Biochemist: The target is a Tai4 family protein from Alteromonadales, an immunity protein against a type VI secretion amidase. Its site is a largely helical surface with adjoining loops, and the binder is an antibody Fv.

Target sequence: MGIKKLTILSCMCYLTSVMTHAHELDLMTEKKLFKNYALAICIASEYKELSISKDAGRALTGYREFGKLDLGVYRDAYALLEDWKSKPYLSQSGDPIKLARCIDFHNSPEIENLFLENNPCLDDTNWRDKSQFKVRCPLESSN

Starting design: VH: EVQLVESGGGLVQPGGSLRLSCAASGYTLSRHLTHWVRQAPGKGLEWIGGIHVGQGLKIFSPKFKGRFTISADTSKNTAYLQMNSLRAEDTAVYYCARNNGNQSFAYWGQGTLVTVSS VL: DIQMTQSPSSLSASVGDRVTITCRASSSSVVLRVHWYQQKPGKAPKLLIYSTSNLASGVPSRFSGSRSGTDFTLTISSLQPEDFATYYCQQRSNPYTFGQGTKVEIK

Co-folded model of the target and the binder:
Amino acid sequence: MGIKKLTILSCMCYLTSVMTHAHELDLMTEKKLFKNYALAICIASEYKELSISKDAGRALTGYREFGKLDLGVYRDAYALLEDWKSKPYLSQSGDPIKLARCIDFHNSPEIENLFLENNPCLDDTNWRDKSQFKVRCPLESSN
Amino acid sequence: EVQLVESGGGLVQPGGSLRLSCAASGYTLSRHLTHWVRQAPGKGLEWIGGIHVGQGLKIFSPKFKGRFTISADTSKNTAYLQMNSLRAEDTAVYYCARNNGNQSFAYWGQGTLVTVSS
Amino acid sequence: DIQMTQSPSSLSASVGDRVTITCRASSSSVVLRVHWYQQKPGKAPKLLIYSTSNLASGVPSRFSGSRSGTDFTLTISSLQPEDFATYYCQQRSNPYTFGQGTKVEIK
């Protein structure tokens, strides 16, 4: 009983194997991909001398490559980031709080409006793969 | 060929209501963002709001929220603008417009005139 | 709300003149792109320029658009008689707003 229970739990761990990041990217909506891109570019820029910056660089590449937005929109996100980097995010002691700036940036109205302005889900005539369109652009809570 | 035709304009008294229609042809309306824009005589363009049925999106200028509503009937390929509690300053030509892939207003109807006068 | 301020509000020019219309955004960090429309009396607006600098289909190459800072510019390199119209810029950060318009009159 105990050995069989442990074996079952071990098999469940092996059988349910951790989802790869590429698989998770395939399931993301266009909006989530872009907002995650915004977070990743901010981390990559704000922490440039640290290993997390290189990690964020790999992450942002995935979010961009799996998305359908025009390349110019990703450049526009960097333009918004440059403006946001000028905002004072300091503790009372004067220490920078770069993580808070990045969290607020990717949740910002500017990023939301940049996505809406360029939302590939609002004109489906440019989608070659209709099954991918359904995954990337599911119906929103409506009405 | 993409076409938009507004209808339902006319003379209405202050405090009245009116529903405008935007009949779309040459495309499936529910797969695109449809906007309403008005222009008072001799004045500029004013965005009212828009709807994308397929994505469950409604967006409005704060100025019109509460008095105007936007809807669509996908079986008729038609969008609607419901206008309530009309005032003299609502006198305008009302256009519907459709976005294209770059989110510009690439297609416009010819407009329908609404006159609010006693 | 984002305000788009056009200047001048009107102008008169001769056929062949270079005409420049400016649309200034109240915020440069939010307004990254504008669209330009031409409207002739009694007609619906017509898209001229989308995303700041791209010509819409069928628009003559004498029309061009650009940005510098918070200023977006529509240029007509050599004014033609058919260019008599009112021109509007539009920003697309929700809620969407138009400039108040610039009327171009031919001398």

Structural biologist: All structures and binding effects here are computed predictions, with no experimental measurement behind them. Numbering runs sequentially along each chain. Binder residues are marked VH or VL, and unmarked residues are the target's.

Biochemist: What comes of N to K at position 100 of VH, with Y to A at position 96 of VL?

Structural biologist: Predicted binding is improved, and this becomes the working design. In CDR-H3, VH K100 only grazes D123, as the asparagine does, while in CDR-L3, VL A96 gives up a marginal contact with L116. The benefit may be indirect: VL R33 gains contact with E117 and a hydrogen bond to N118, and VL R92 bonds to the E117 backbone, although VH Q103 lets go of E117 and N119.

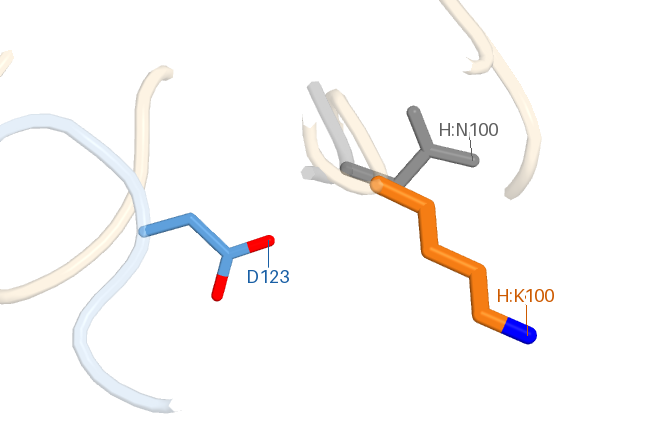
N to K at VH position 100 is shown beside target D123, with the old side chain gray, the new one orange and the target blue. Dashes in these pictures mark polar contacts in a single prediction; a bond that most other predictions lack is treated as absent in the text.

Biochemist: How about R to Y at position 31, H to D at 32 and G to L at 101 in VH, plus N to D at VL position 94?

Structural biologist: It underperforms badly in silico, with no reliable pose. In the working design, VH R31 in CDR-H1 forms a salt bridge with D124, VH H32 and VH G101 engage D123, and VL N94 rests on L116. Removing positive charge and adding negative charge beside target aspartates plausibly hurts.

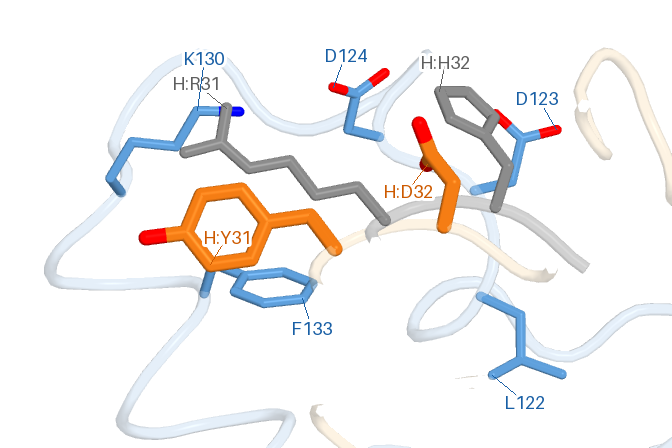
R to Y at VH position 31 and H to D at 32 appear near target D123, D124 and K130.

Biochemist: And Q to F at VH position 55, with R to Y at VL position 92?

Structural biologist: Predicted binding is greatly reduced, and the complex cannot be placed with confidence. VH Q55 in CDR-H2 hydrogen-bonds to the C137 backbone, as VL R92 does to that of E117. Rigid rings may fit these spots poorly, but their effects cannot be separated.

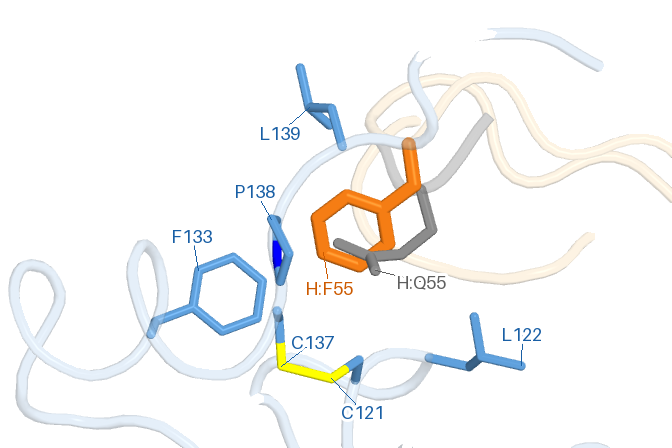
Q to F at VH position 55 is overlaid on the earlier pose, near target C121, L122 and C137.

Biochemist: Within CDR-H3, what about G to N at VH position 101 and N to S at 102?

Structural biologist: That design underperforms by a wide margin in silico. Beforehand, the VH G101 backbone bonds to D123, and VH N102 brushes D70 and N118. No dependable pose emerges afterward, perhaps because the loop needs glycine's flexibility.

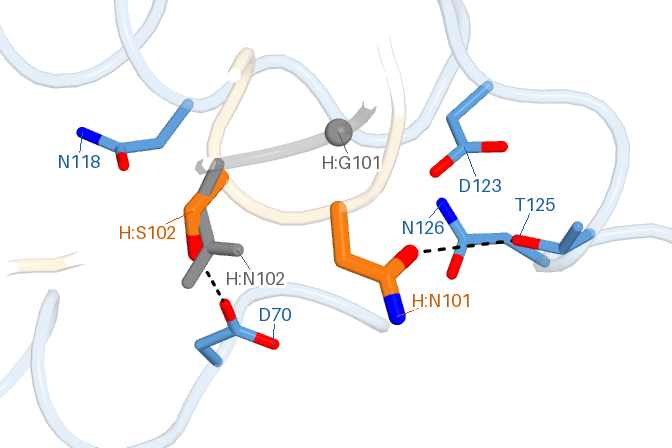
G to N at VH position 101 and N to S at 102 are drawn with target D70, N118 and D123.

Biochemist: Suppose VH takes L to E at position 33, G to Y at 56 and N to Q at 102, and VL takes S to F at 29?

Structural biologist: Predicted binding is sharply reduced, leaving the pose uncertain. VL S29 in CDR-L1 sits against D83, while the original VH residues make only glancing contacts. A charge near hydrophobic L122 or the added aromatic bulk could be responsible.

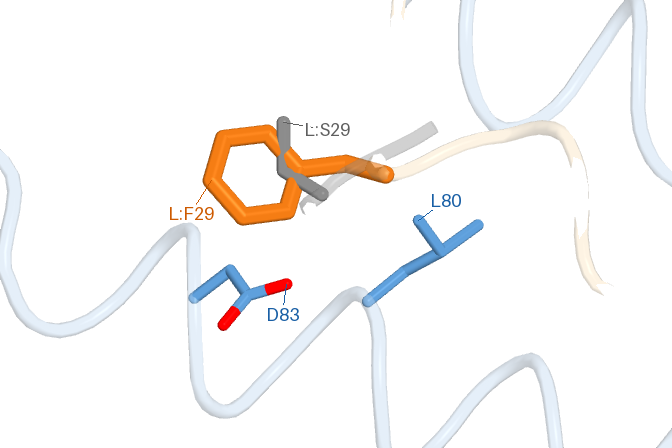
S to F at VL position 29 is shown with target L80 and D83.

Biochemist: What of R to N at position 31 and L to W at 57, both in VH?

Structural biologist: The pair underperforms heavily in silico and yields no trustworthy pose. Asparagine cannot reproduce the salt bridge from VH R31 to D124, and tryptophan may be too large where VH L57 nestles against L116 and L122.

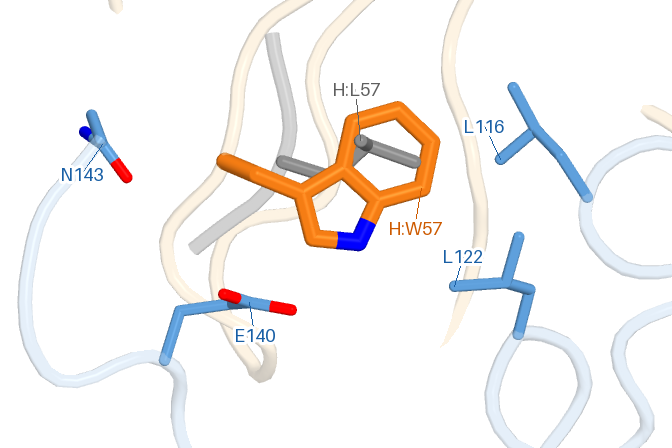
L to W at VH position 57 is overlaid on the earlier pose, near target L116 and L122.

Biochemist: And H to Y at VH position 32, with N to S at VL position 94?

Structural biologist: Predicted binding is much reduced. VH H32 lies against D123 and VL N94 against L116, but without a credible new pose, the contacts do not reveal which substitution matters.

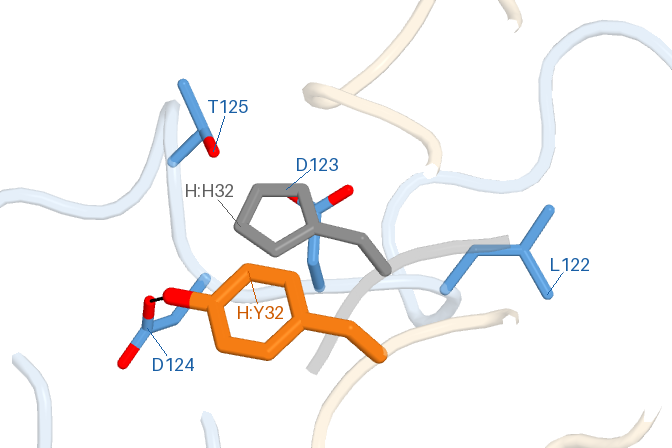
H to Y at VH position 32 appears beside target D123 and D124.

Biochemist: What happens with G to D at position 54 and N to D at 99 in VH, plus S to N at 29 and R to G at 92 in VL?

Structural biologist: This outperforms the working design in silico, and all four substitutions carry forward. In CDR-H2, VH D54 settles against L139, which glycine only skims, and forms a backbone hydrogen bond with E140. VL N29 adds a hydrogen bond to D83, a natural partner for its amide. VH D99 has no stable target contact.

VL G92 gives up the arginine's hold on E117, VL R33 releases E117 and N118, and VH G101 loses its bond to D123. Meanwhile, VH Q103 gains L116 and E117. No single substitution can take the credit.

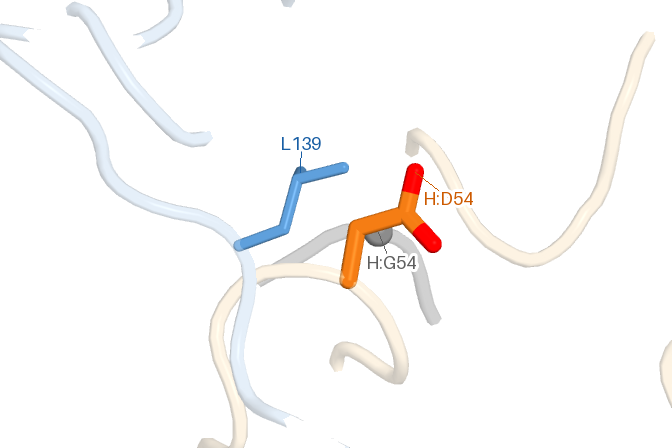
G to D at VH position 54 is drawn with target L139.

Biochemist: In VL alone, how do V to I at position 30 and N to R at 94 fare?

Structural biologist: Predicted binding is improved, making this the working design. Where valine hardly reaches L80, VL I30 lies against A79, L80 and D83, suggesting that the extra carbon fits this helical patch. VL R94 bonds to the L116 backbone, replacing a bond from the asparagine's backbone to N113. The pose also shifts: VL V31 gains D76 and CDR-H1 engages D124 more closely, while VH D54 loses its grip on L139 and E140.

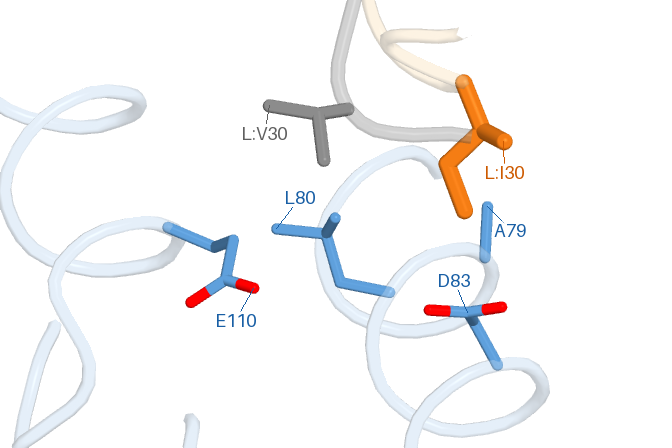
V to I at VL position 30 is shown with target A79, L80 and D83.

Biochemist: What about N to S at VH position 102 and R to Y at VL position 94?

Structural biologist: In silico, it underperforms severely. VH S102 keeps the hydrogen bonds to E117 and N118 but loses the asparagine's snug fit against N118. VL Y94 leans on N113 and L116 without the bond to the L116 backbone, and CDR-H1 loosens at D124. The ring's new contacts apparently do not compensate.

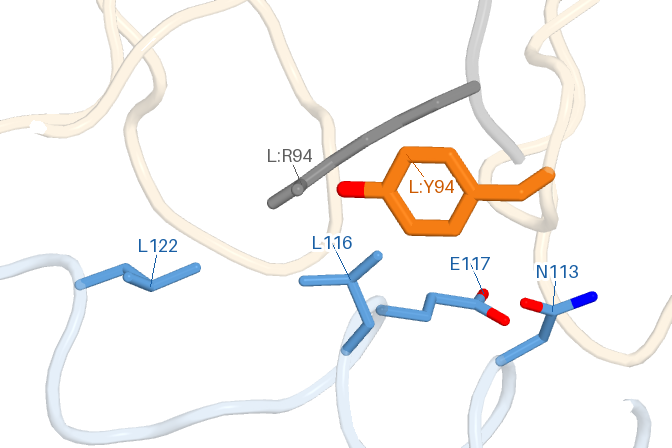
R to Y at VL position 94 appears with target N113 and L116.

Biochemist: Consider N to M at VH position 102, with R to Y at 33, G to A at 92 and S to G at 93 in VL.

Structural biologist: Predicted binding is greatly reduced, with no convincing pose. In the working design, VL R33 in CDR-L1 forms salt bridges with D70 and D76 and bonds to the G72 backbone. Tyrosine lacks that charge, and methionine lacks the amide of VH N102 beside N118. Both are likelier causes than the lightly engaged CDR-L3 positions.

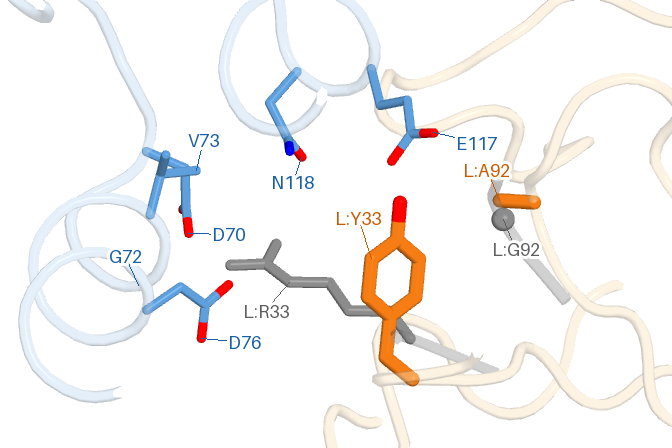
R to Y at VL position 33 and G to A at 92 are overlaid on the earlier pose, near target D70, D76 and E117.

Biochemist: And R to Y at position 31, H to S at 52 and D to I at 54 in VH, with S to T at VL position 93?

Structural biologist: It underperforms markedly in silico, and its placement is unresolved. Tyrosine cannot pair charges with D124, and serine is probably too short to mimic VH H52, which rests on L122 and bonds to its backbone. The other two positions start with only faint contacts.

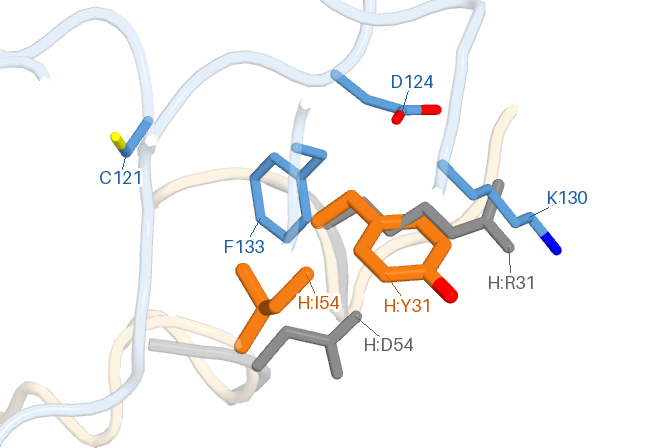
R to Y at VH position 31 and D to I at 54 are overlaid on the earlier pose, with target C121, D124 and K130.

Biochemist: How about G to D at position 56, L to S at 57 and N to T at 102 in VH, with R to K at VL position 33?

Structural biologist: Predicted binding is reduced. VL K33 keeps the salt bridge to D76 but misses D70 and G72, suggesting that arginine's broad head offers more than charge. VH S57 loses L122, VH T102 loses the hydrogen bonds to E117 and N118, and VH D56 stays peripheral.

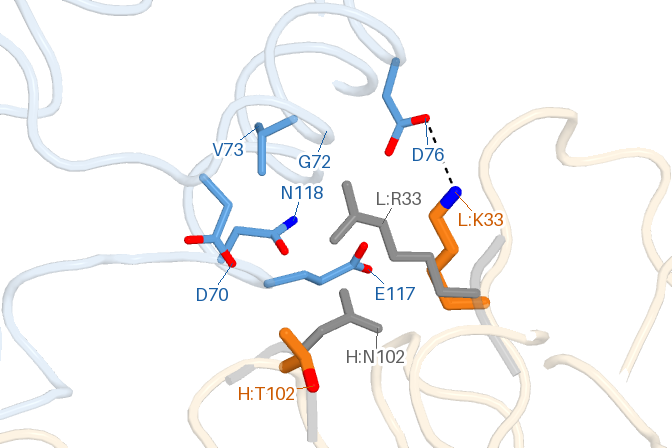
R to K at VL position 33 and N to T at VH position 102 are drawn with target D70, D76 and N118.

Biochemist: In CDR-L1, what do I to T at VL position 30 and V to I at 31 do?

Structural biologist: Together they underperform in silico. VL T30 hydrogen-bonds to D83 but gives up A79 and L80, while VL I31 keeps D76 and L80 and adds L114. The lost hydrophobic contact may outweigh these gains.

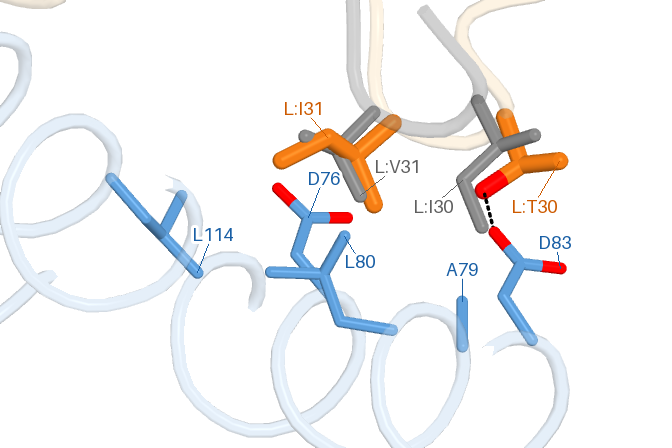
I to T at VL position 30 and V to I at 31 appear with target A79, L80, D83 and L114.

Biochemist: What if those same two substitutions come with D to N at VH position 54 and S to T at VL position 93?

Structural biologist: Against the working design, predicted binding is strongly reduced. VL T30 again bonds to D83 without covering A79 or L80, and VL I31 again reaches L114. VH N54 and VL T93 remain marginal, so their contacts do not explain the larger drop. Elsewhere, hydrogen bonds from VH R31 to the D124 backbone and from VH H52 to the L122 backbone disappear, which may contribute.

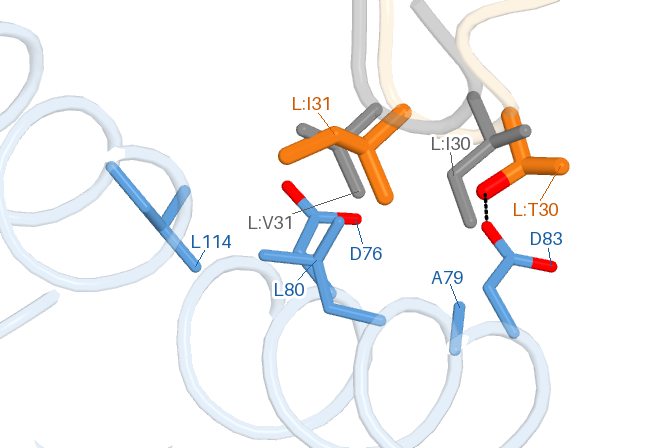
I to T at VL position 30 and V to I at 31 are shown among target D76, L80, D83 and L114.

Biochemist: What about H to V at VH position 32, with I to L at 30, V to G at 31 and R to H at 33 in VL?

Structural biologist: That underperforms drastically in silico, with no reliable pose. Histidine, mostly neutral, is unlikely to hold D70 and D76, and glycine has no side chain to lay against L80. The contacts of VH H32 with D123 and D124, and of VL I30 with the helix, may also suffer.

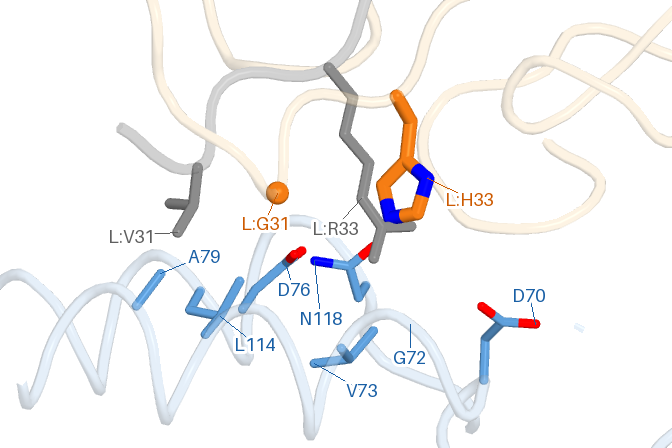
R to H at VL position 33 and V to G at 31 are drawn with target D70, G72 and D76.

Biochemist: And R to Y at VH position 98, with R to M at VL position 33?

Structural biologist: Predicted binding is steeply reduced, and the pose is undetermined. VH R98 in CDR-H3 merely grazes T125, so losing the VL R33 salt bridges is the readier explanation, though an effect on loop shape remains possible.

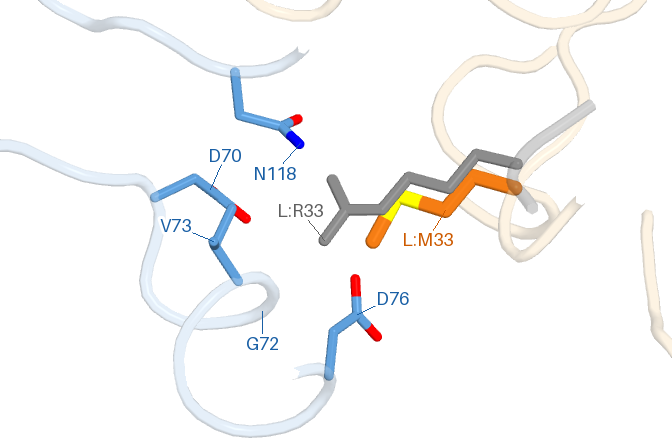
R to M at VL position 33 is overlaid on the earlier pose, near target D70 and D76.

Biochemist: Which design is best overall?

Structural biologist: The working design, which far outperforms the start in silico and has a confidently predicted interface. It carries VH D54, VH D99 and VH K100, along with VL N29, VL I30, VL G92, VL R94 and VL A96.

Final design: VH: EVQLVESGGGLVQPGGSLRLSCAASGYTLSRHLTHWVRQAPGKGLEWIGGIHVDQGLKIFSPKFKGRFTISADTSKNTAYLQMNSLRAEDTAVYYCARDKGNQSFAYWGQGTLVTVSS VL: DIQMTQSPSSLSASVGDRVTITCRASSSNIVLRVHWYQQKPGKAPKLLIYSTSNLASGVPSRFSGSRSGTDFTLTISSLQPEDFATYYCQQGSRPATFGQGTKVEIK

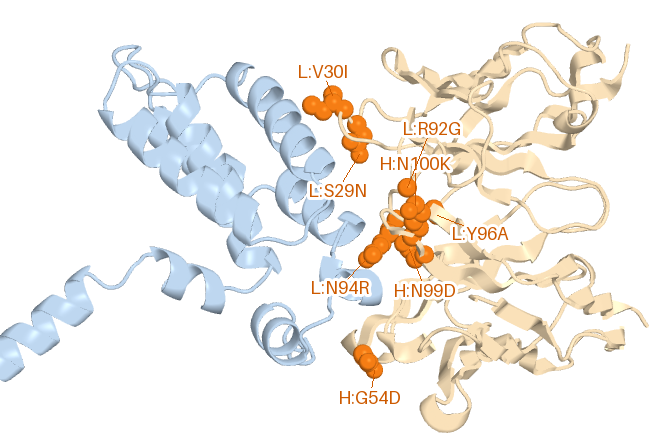
The whole final complex is shown with the target pale blue, the binder pale orange and side chains that differ from the start as orange spheres.

Biochemist: So what does this target want from a binder?

Structural biologist: The predictions favor arginines facing its acidic patches: VL R33 at D70 and D76, and VH R31 at D124, with VH H32 alongside. They favor aliphatic side chains on its hydrophobic spots, with VL I30 and VL V31 around L80, and VH L57 on L122. They also favor hydrogen-bond donors for its exposed backbone: VH H52 for L122, VH Q55 for C137 and VL R94 for L116, while VH N102 fits against E117 and N118.

Designs fare worse in silico when they replace those acid-facing arginines, put small polar residues at VL position 30 or VH position 57, or introduce bulky aromatics at the interface. Because every design changes several residues at once, each of these preferences remains an inference.